User: How does a small helical protein grip a surface where oily rings lie among polar and charged groups? The target is an MbtH protein from Rhodanobacteraceae, and the binder is a 94-residue minibinder.

Target: MSTGSRSSETLYEVVVNRDGQYSTWPVFKVLPQGWAKAGKQGAKAACLEFIGTAWTDMRPTSLGASVRR

Starting binder: SLLKLLVITDNFWKENKDEIKKAKEATDFLLFAHALLSPLQPIAINYPDLWKDLRKASIKFQSKIDDDSPDLVKIFKDFMKDIKDAIKEFMPNN

The two are predicted to dock like this:
């Protein structure tokens, strides 16, 4: 039981593509071309919670300079 | 236009169904889902309520797609149905 679960015990990371779309991705798998790490890692539920907050913008970040930082 | 969104969605299934049915890992289906959303996004983003529903459909799909699931294709078909239903509800009946 020390390994083996590919679902609830698997560490996921949040990744984002060039279109600003967000996905969960297992940390042990190679990240496909066109996707970058979005700075969240954890259980799938935690990653999905992060996505629900992060993926609410109407426009890609490249034009979203409304945040003054 | 909104009709174009349904055309894109139907064409995606027609063009990819054989590869979708052969896929064996949840990550394959994550990629298929985003490959569908990519051509939809430039149109749907101009309709904020619709785009919000499409993003919610993606999050729901991601919560369900799992290597332990006995029927990954069904989960993906449910996602596609959610996409089509959201588009159809946004379209007026003429």
């Amino acid at each position: 039981m020390s390994t083996g679960s590919r679902s609830s015990e698997t560490l996921y990371e949040v990744v984002v593509n060039r279109d600003g779309q967000y996905s969960t991705w297992p940390v042990f798998k190679v990240l496909p071309q066109g996707w970058a790490k979005a700075g969240k890692q954890g259980a799938k539920a935690a990653c999905l919670e992060f996505i629900g907050t992060a993926w609410t913008d109407m426009r890609p970040t490249s034009l979203g300079a409304s945040v003054r930082r | 236009s909104l009709l174009k969104l349904l055309v894109i969605t139907d064409n995606f299934w027609k063009e990819n169904k054989d590869e979708i049915k052969k896929a064996k890992e949840a990550t394959d289906f994550l990629l298929f889902a985003h490959a569908l959303l990519s051509p939809l996004q430039p149109i749907a983003i101009n309709y904020p309520d619709l785009w919000k529903d499409l993003r919610k459909a993606s999050i729901k799909f991601q919560s369900k797609i799992d290597d332990d699931s006995p029927d990954l294709v069904k989960i993906f078909k449910d996602f596609m149905k959610d996409i089509k239903d959201a588009i159809k509800e946004f379209m007026p009946n003429n």

Advisor: It has to cover nonpolar surface while replacing the hydrogen bonds that polar groups lose when water leaves. Here the binder's second and third helices face a site made of strands, loops and a helix. Every structure and binding effect described is a computed prediction, not a measurement.

User: The first mutant is p.Ser63Ala. Binder Ser63, in helix 3, only grazes Lys44 and Leu48 on the target's helix. Is binding enhanced?

Advisor: No, predicted binding is essentially unaltered. Alanine grazes the same residues, so the hydroxyl seems dispensable. The starting design remains the parent sequence, the best so far and the basis for the next mutant.

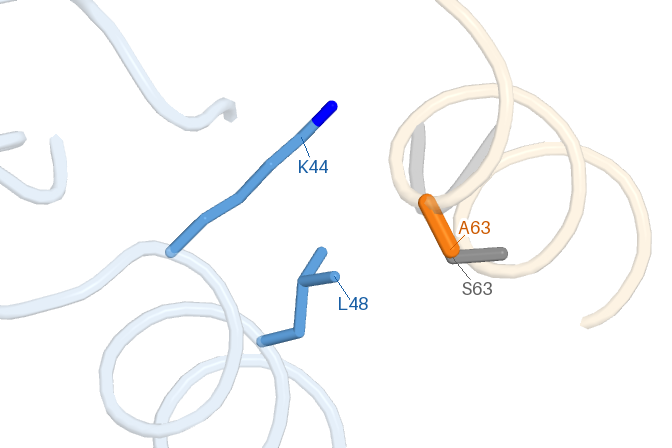
Position 63 in p.Ser63Ala beside target Lys44 and Leu48, with the old side chain gray, the new one orange and target residues blue. In every panel, a dashed line is a polar contact in that particular model; some don't hold up in repeat predictions, and the text doesn't count them.

User: Binder Glu19 in helix 1 and Asp66 in a loop have no lasting target contact. Could p.Glu19Lys with p.Asp66Ser boost affinity?

Advisor: No, predicted binding stays level, and neither change is kept. The new residues also lack steady contacts, which probably explains why the shift in charge matters so little.

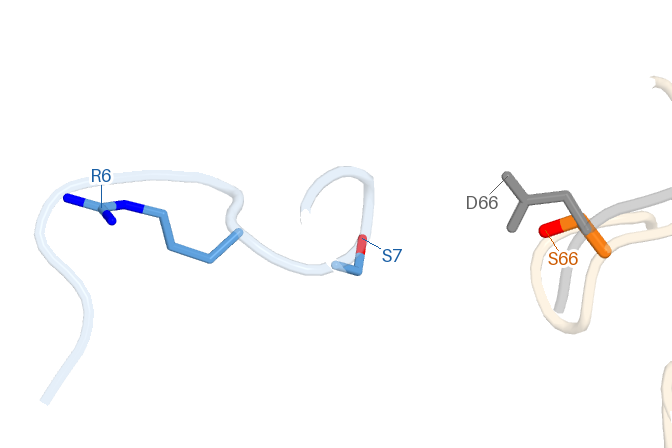
The p.Asp66Ser change with target Arg6 and Ser7.

User: Binder Leu30, in helix 2, rests against target Trp25. Binder Arg55, in helix 3, lies against target Trp55 and hydrogen-bonds to its backbone. Is p.Leu30Thr with p.Arg55Ser stronger or weaker than the parent sequence?

Advisor: Weaker, by prediction, so both are dropped. Thr30 loses target Trp25 and only brushes Ser23 and Thr24. Ser55 still meets target Trp55 but loses the hydrogen bond, while binder Gln62 trades a bond to target Thr24 for one to Ser23. Either shortened side chain could be responsible.

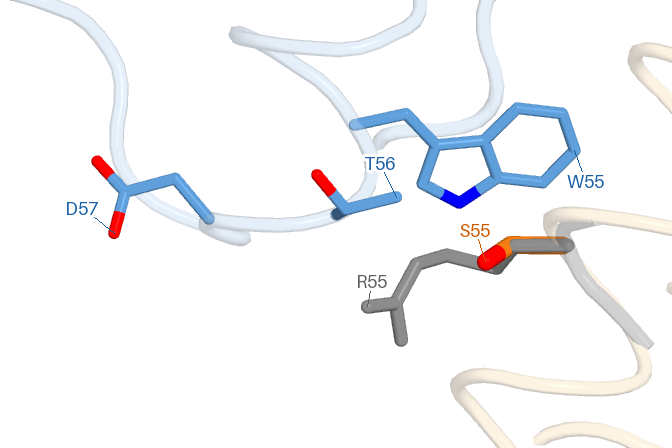
The p.Arg55Ser change with target Trp55, Thr56 and Asp57.

User: Binder Ser63 skims target Lys44 and Leu48, and the backbone of binder Ile65, in a loop, hydrogen-bonds to Lys44. How would p.Ser63Trp with p.Ile65Glu alter engagement?

Advisor: They are predicted to weaken it, and are discarded. Trp63 lies against target Ala45 and Leu48, Glu65 keeps the backbone bond and adds a salt bridge to Lys44, and binder Gln62 now reaches Leu48. These added contacts don't explain the loss, and neither change can be singled out.

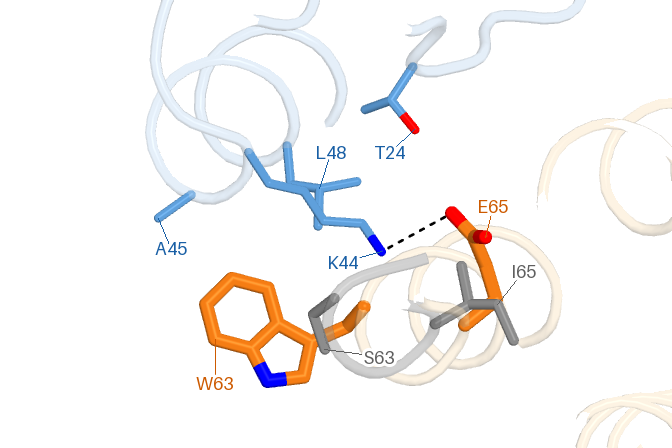
The p.Ser63Trp and p.Ile65Glu changes with target Thr24, Lys44, Ala45 and Leu48.

User: Now p.Val7Lys joins p.Ser63Ala. Binder Val7, in helix 1, has no regular target contact, and Ser63 lightly touches target Lys44 and Leu48. Which word fits, stronger or weaker?

Advisor: Neither; predicted binding is about equal, and the parent sequence stands. Lys7 finds no partner. The backbone of Ala63 hydrogen-bonds to target Lys44, with no evident benefit.

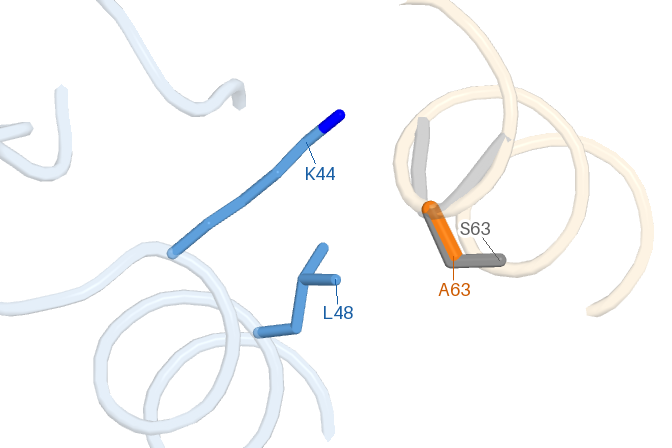
The p.Ser63Ala change with target Lys44 and Leu48.

User: Binder Thr27, in helix 2, sits against target Trp25, Pro26 and Lys29 and hydrogen-bonds to that lysine. Binder Pro92, in helix 4, makes no steady target contact. Is binding enhanced by p.Thr27Val with p.Pro92Lys?

Advisor: Yes, predicted binding is enhanced, and both enter the parent sequence. Val27 keeps target Trp25 and Pro26 but gives up the hydrogen bond, while Lys92 stays clear of the target. Valine is a reasonable neighbor for those nonpolar rings, but the contacts don't explain the gain or show which change earns it.

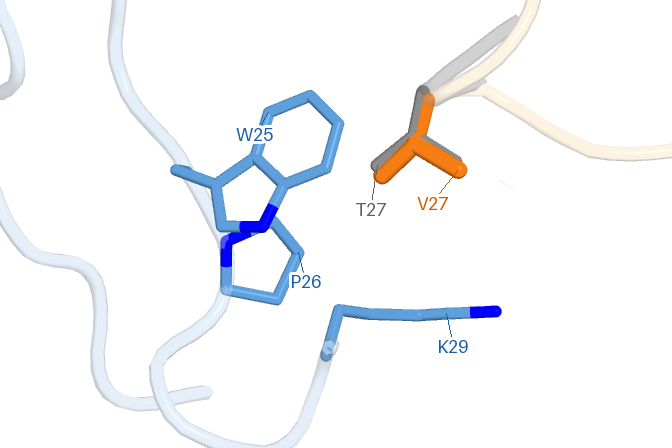
The p.Thr27Val change with target Trp25, Pro26 and Lys29.

User: Binder Gln62, in helix 3, touches target Ser23 and hydrogen-bonds to the backbones of Tyr22 and Thr24 and to Thr24's side chain. Its own backbone bonds to target Lys44. Could p.Gln62Phe boost affinity?

Advisor: Yes, it is predicted to boost binding, and Phe62 is carried forward. The side-chain hydrogen bonds disappear and the backbone bond remains. The ring nestles among target Tyr22, Ser23, Leu48 and Trp55. Filling this largely nonpolar hollow with a ring of suitable size probably repays more than glutamine's bonds, which must compete with water.

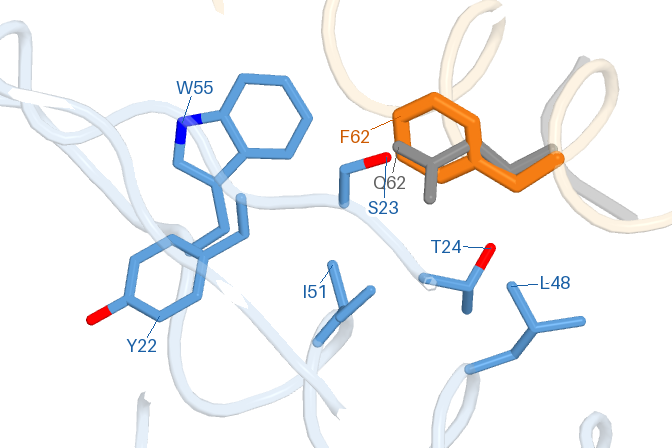
The p.Gln62Phe change with target Tyr22, Ser23, Thr24, Leu48, Ile51 and Trp55.

User: Binder His34, in helix 2, lies against target Gln21, Ser23 and Trp35, hydrogen-bonding to Gln21 and the Tyr22 backbone. Is p.His34Ile stronger or weaker than the parent sequence?

Advisor: Much weaker in the prediction, so histidine stays. Ile34 still touches target Gln21 and Trp35 but loses Ser23 and the hydrogen bonds. This stretch of strand seems to need a flat, polar partner, and isoleucine may cover its polar groups without satisfying them.

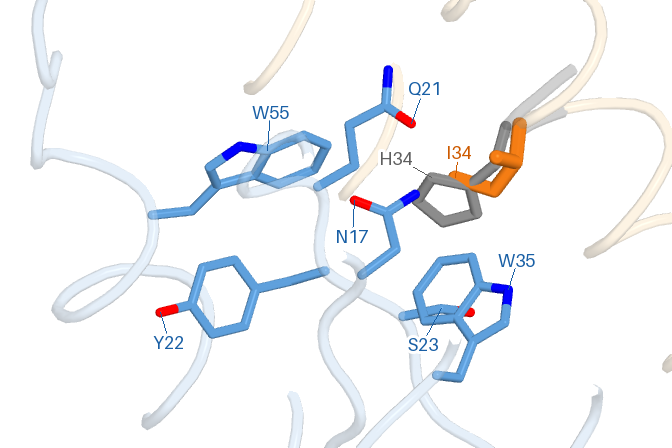
The p.His34Ile change with target Gln21, Tyr22, Ser23 and Trp35.

User: Binder Leu3, in helix 1, has no persistent target contact. How would p.Leu3Tyr affect engagement?

Advisor: It leaves predicted engagement unchanged and isn't adopted. Tyrosine also appears too distant to contribute.

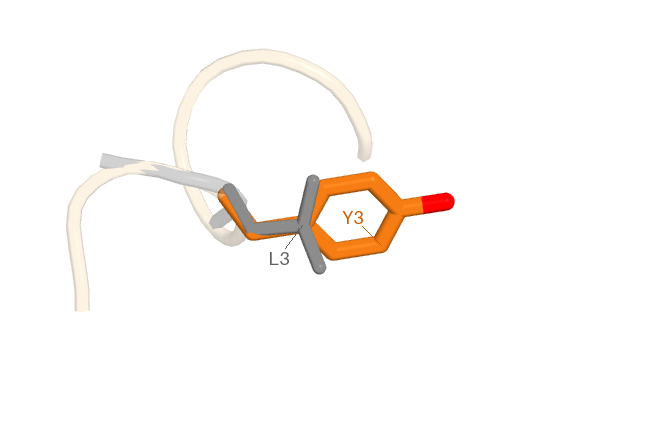
The p.Leu3Tyr change, with no target residue near enough to draw.

User: In the parent sequence, Val27 contacts target Trp25, Pro26 and Lys29, while binder Glu89, in helix 4, has no steady contact. Pick the word for p.Val27Thr with p.Glu89Leu: stronger or weaker?

Advisor: Neither; the two are predicted to bind about equally, so the parent sequence is retained. Thr27 touches the same residues without recovering its hydrogen bond, and Leu89 remains off the interface. This cautions against crediting valine for the earlier gain.

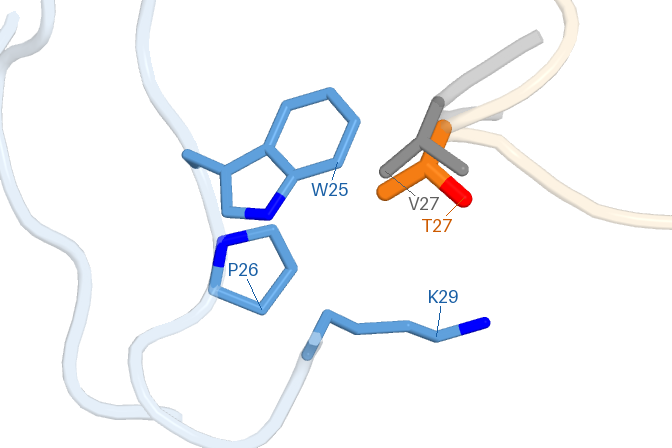
The p.Val27Thr change with target Trp25, Pro26 and Lys29.

User: Binder Phe62 sits among target Tyr22, Ser23, Leu48 and Trp55, with its backbone bonded to Lys44. Does p.Phe62Trp enhance binding?

Advisor: No, predicted binding is greatly diminished, and phenylalanine stays. Trp62 keeps those contacts and reaches target Ile51. Elsewhere, binder His34 gains a hydrogen bond to target Ser23, but binder Ser58 loses touch with target Trp55. The larger ring probably overfills the hollow and disturbs the fit of helix 3.

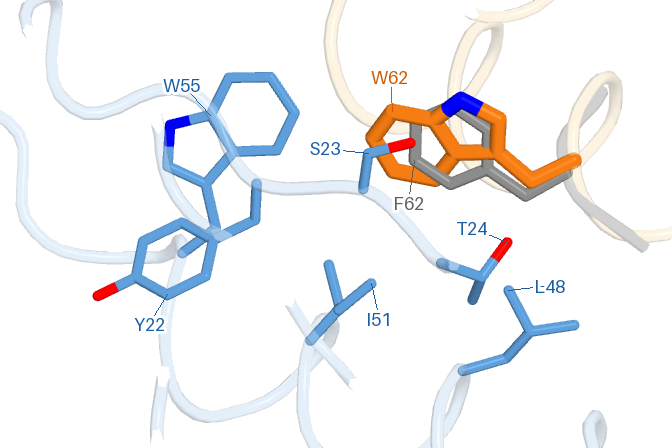
The p.Phe62Trp change with target Tyr22, Ser23, Leu48, Ile51 and Trp55.

User: Binder Ile45, in helix 2, just brushes the target loop at Asp57, Met58 and Arg59. Could p.Ile45Asn boost affinity?

Advisor: No, it is predicted to reduce binding and is set aside. Asn45 holds no steady target contact. Isoleucine may supply useful nonpolar cover or support the binder's own fold, though such faint contacts leave the reason uncertain.

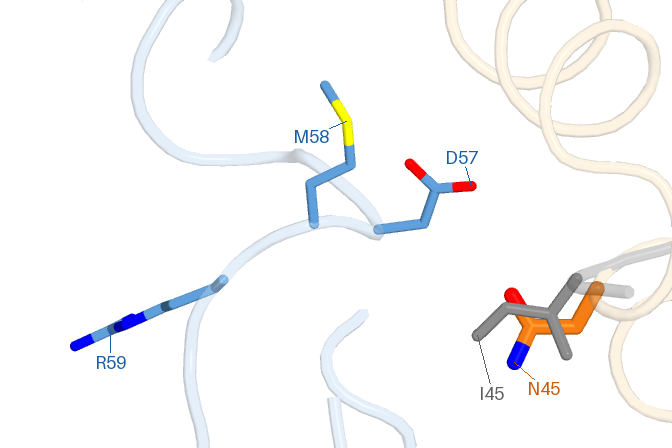
The p.Ile45Asn change with target Asp57, Met58 and Arg59.

User: Binder Gln41, in helix 2, hydrogen-bonds to target Gln21 and the Asp19 backbone, and binder Val27 meets target Trp25, Pro26 and Lys29. Is p.Val27Thr with p.Gln41Arg stronger or weaker than the parent sequence?

Advisor: Neither; it is predicted to be about on par, and isn't kept. Thr27 preserves valine's contacts. Arg41 keeps the backbone bond, lies against target Asp19 and Asp57 and forms a salt bridge with Asp57, but loses Gln21. Binder Ser38 now bonds to target Gln21, and binder Trp51 touches and bonds to target Asp57. One polar network seems to replace another of similar worth.

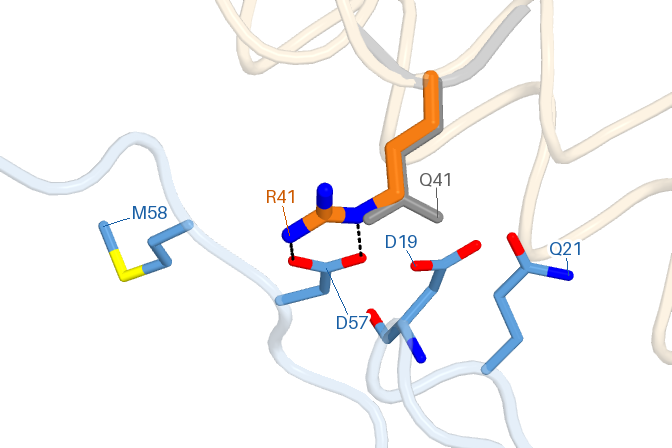
The p.Gln41Arg change with target Asp19, Gln21, Asp57 and Met58.

User: Binder Leu31, in helix 2, leans on target Trp25 and Pro32. How would p.Leu31Glu alter engagement?

Advisor: It sharply weakens predicted engagement, so leucine remains. Glu31 still touches target Trp25 but loses Pro32. Its carboxylate probably pays to shed water beside these rings, with no positive partner to compensate.

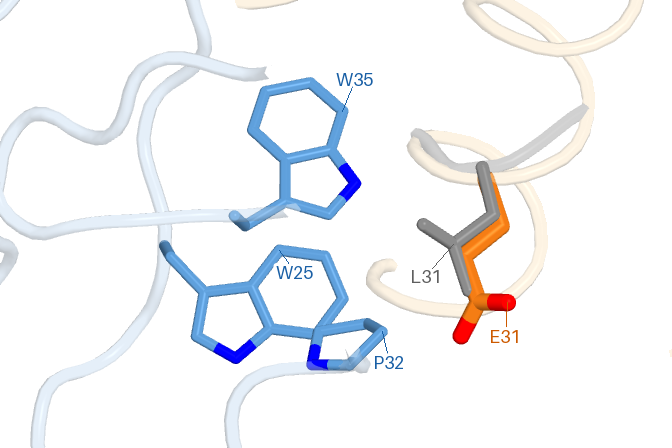
The p.Leu31Glu change with target Trp25, Pro32 and Trp35.

User: Binder Leu30 also presses against target Trp25. For p.Leu30Ser, is the word stronger or weaker?

Advisor: Weaker, by a large predicted margin, and the change is dropped. Ser30 loses target Trp25 and only skims Ser23. Binder Trp51 gains contact with target Asp57, but binder Phe62 loses target Tyr22, Leu48 and Trp55. Leucine's bulk thus seems to cover Trp25 and help seat the neighboring helix. That also fits the earlier loss in the mutant containing Thr30.

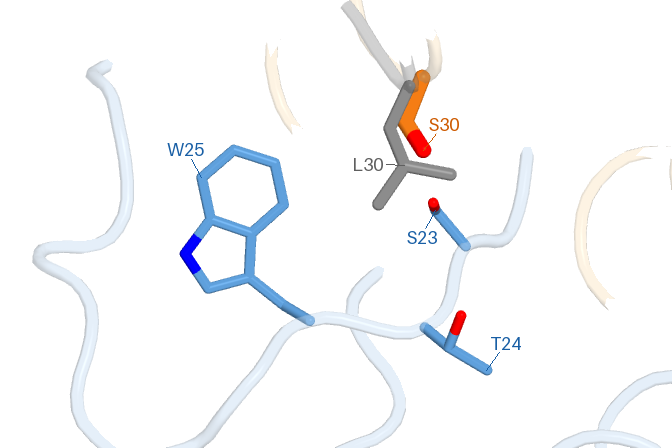
The p.Leu30Ser change with target Ser23, Thr24 and Trp25.

User: Binder Val27 adjoins target Trp25, Pro26 and Lys29, while its neighbor Asp28 has no lasting target contact. Is binding enhanced by p.Val27Thr with p.Asp28Ser?

Advisor: No, it is essentially unaltered in the prediction, and the parent sequence holds. Thr27 keeps the same partners and Ser28 gains none. Valine and threonine have similar branched shapes, which may make them interchangeable here.

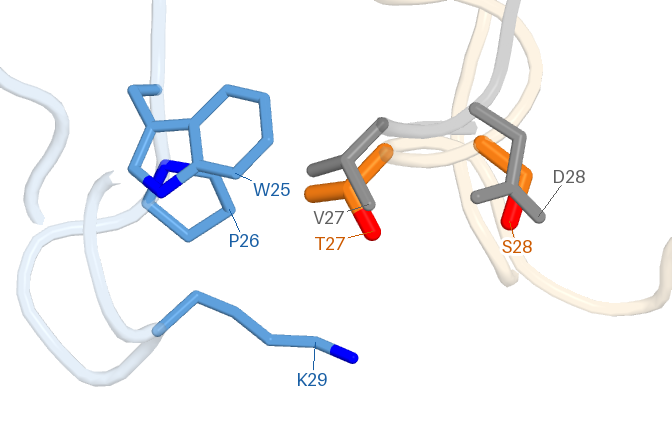
The p.Val27Thr and p.Asp28Ser changes with target Trp25, Pro26 and Lys29.

User: In helix 3, binder Pro48 grazes target Asp57, and binder Arg55 lies along target Trp55 and Thr56, hydrogen-bonding to their backbones. Could p.Pro48Ala with p.Arg55Phe boost affinity?

Advisor: No, predicted binding falls steeply, and neither is kept. The mutant cannot be placed reliably on the target, so its contacts are unknown. Phenylalanine's side chain cannot make arginine's hydrogen bonds, and removing proline might alter the helix, but either explanation is conjecture.

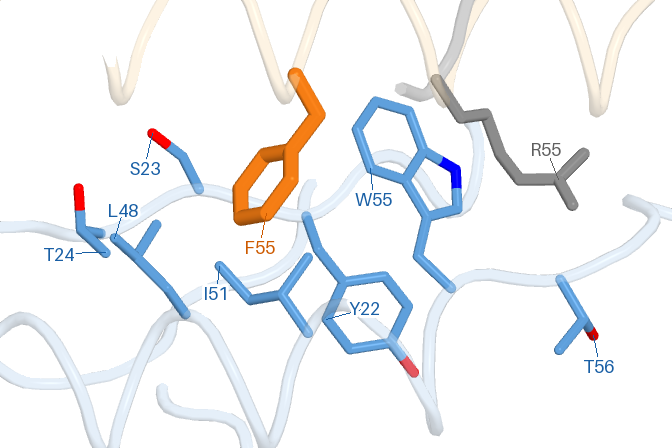
The p.Arg55Phe change, with the mutant overlaid on the parent sequence's pose, near target Ile51, Trp55 and Thr56.

User: Which design comes out best overall?

Advisor: The one carrying p.Thr27Val, p.Gln62Phe and p.Pro92Lys. It is predicted to bind better than the starting design, with a confidently modelled interface.

Final binder: SLLKLLVITDNFWKENKDEIKKAKEAVDFLLFAHALLSPLQPIAINYPDLWKDLRKASIKFFSKIDDDSPDLVKIFKDFMKDIKDAIKEFMKNN

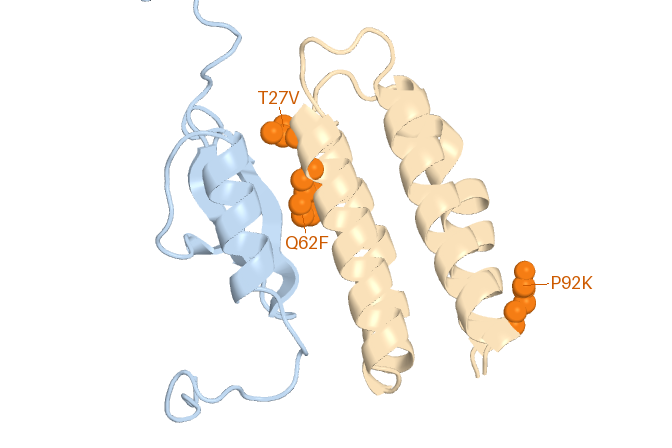
The whole final complex, with the target pale blue, the binder pale orange and side chains that differ from the start as orange spheres.

User: What does this target want from a binder?

Advisor: The predictions favor well-fitted nonpolar side chains around a polar center. On the binder, that means leucines at 30 and 31 against target Trp25, phenylalanine at 62 between target Tyr22, Leu48 and Trp55, and histidine at 34 to hydrogen-bond with target Gln21 and the Tyr22 backbone.

They also favor keeping binder Ile45 and, less certainly, Arg55 along the backbone of target Trp55 and Thr56, since that arginine is only replaced alongside other changes. Binder position 27 appears to accept valine or threonine, 41 glutamine or arginine, and 63 serine or alanine.

The predictions disfavor small polar residues at binder position 30, negative charge at 31, an aliphatic replacement at 34 and an oversized ring at 62. Mutants with added salt bridges show no predicted gain, so extra contacts alone are a poor guide.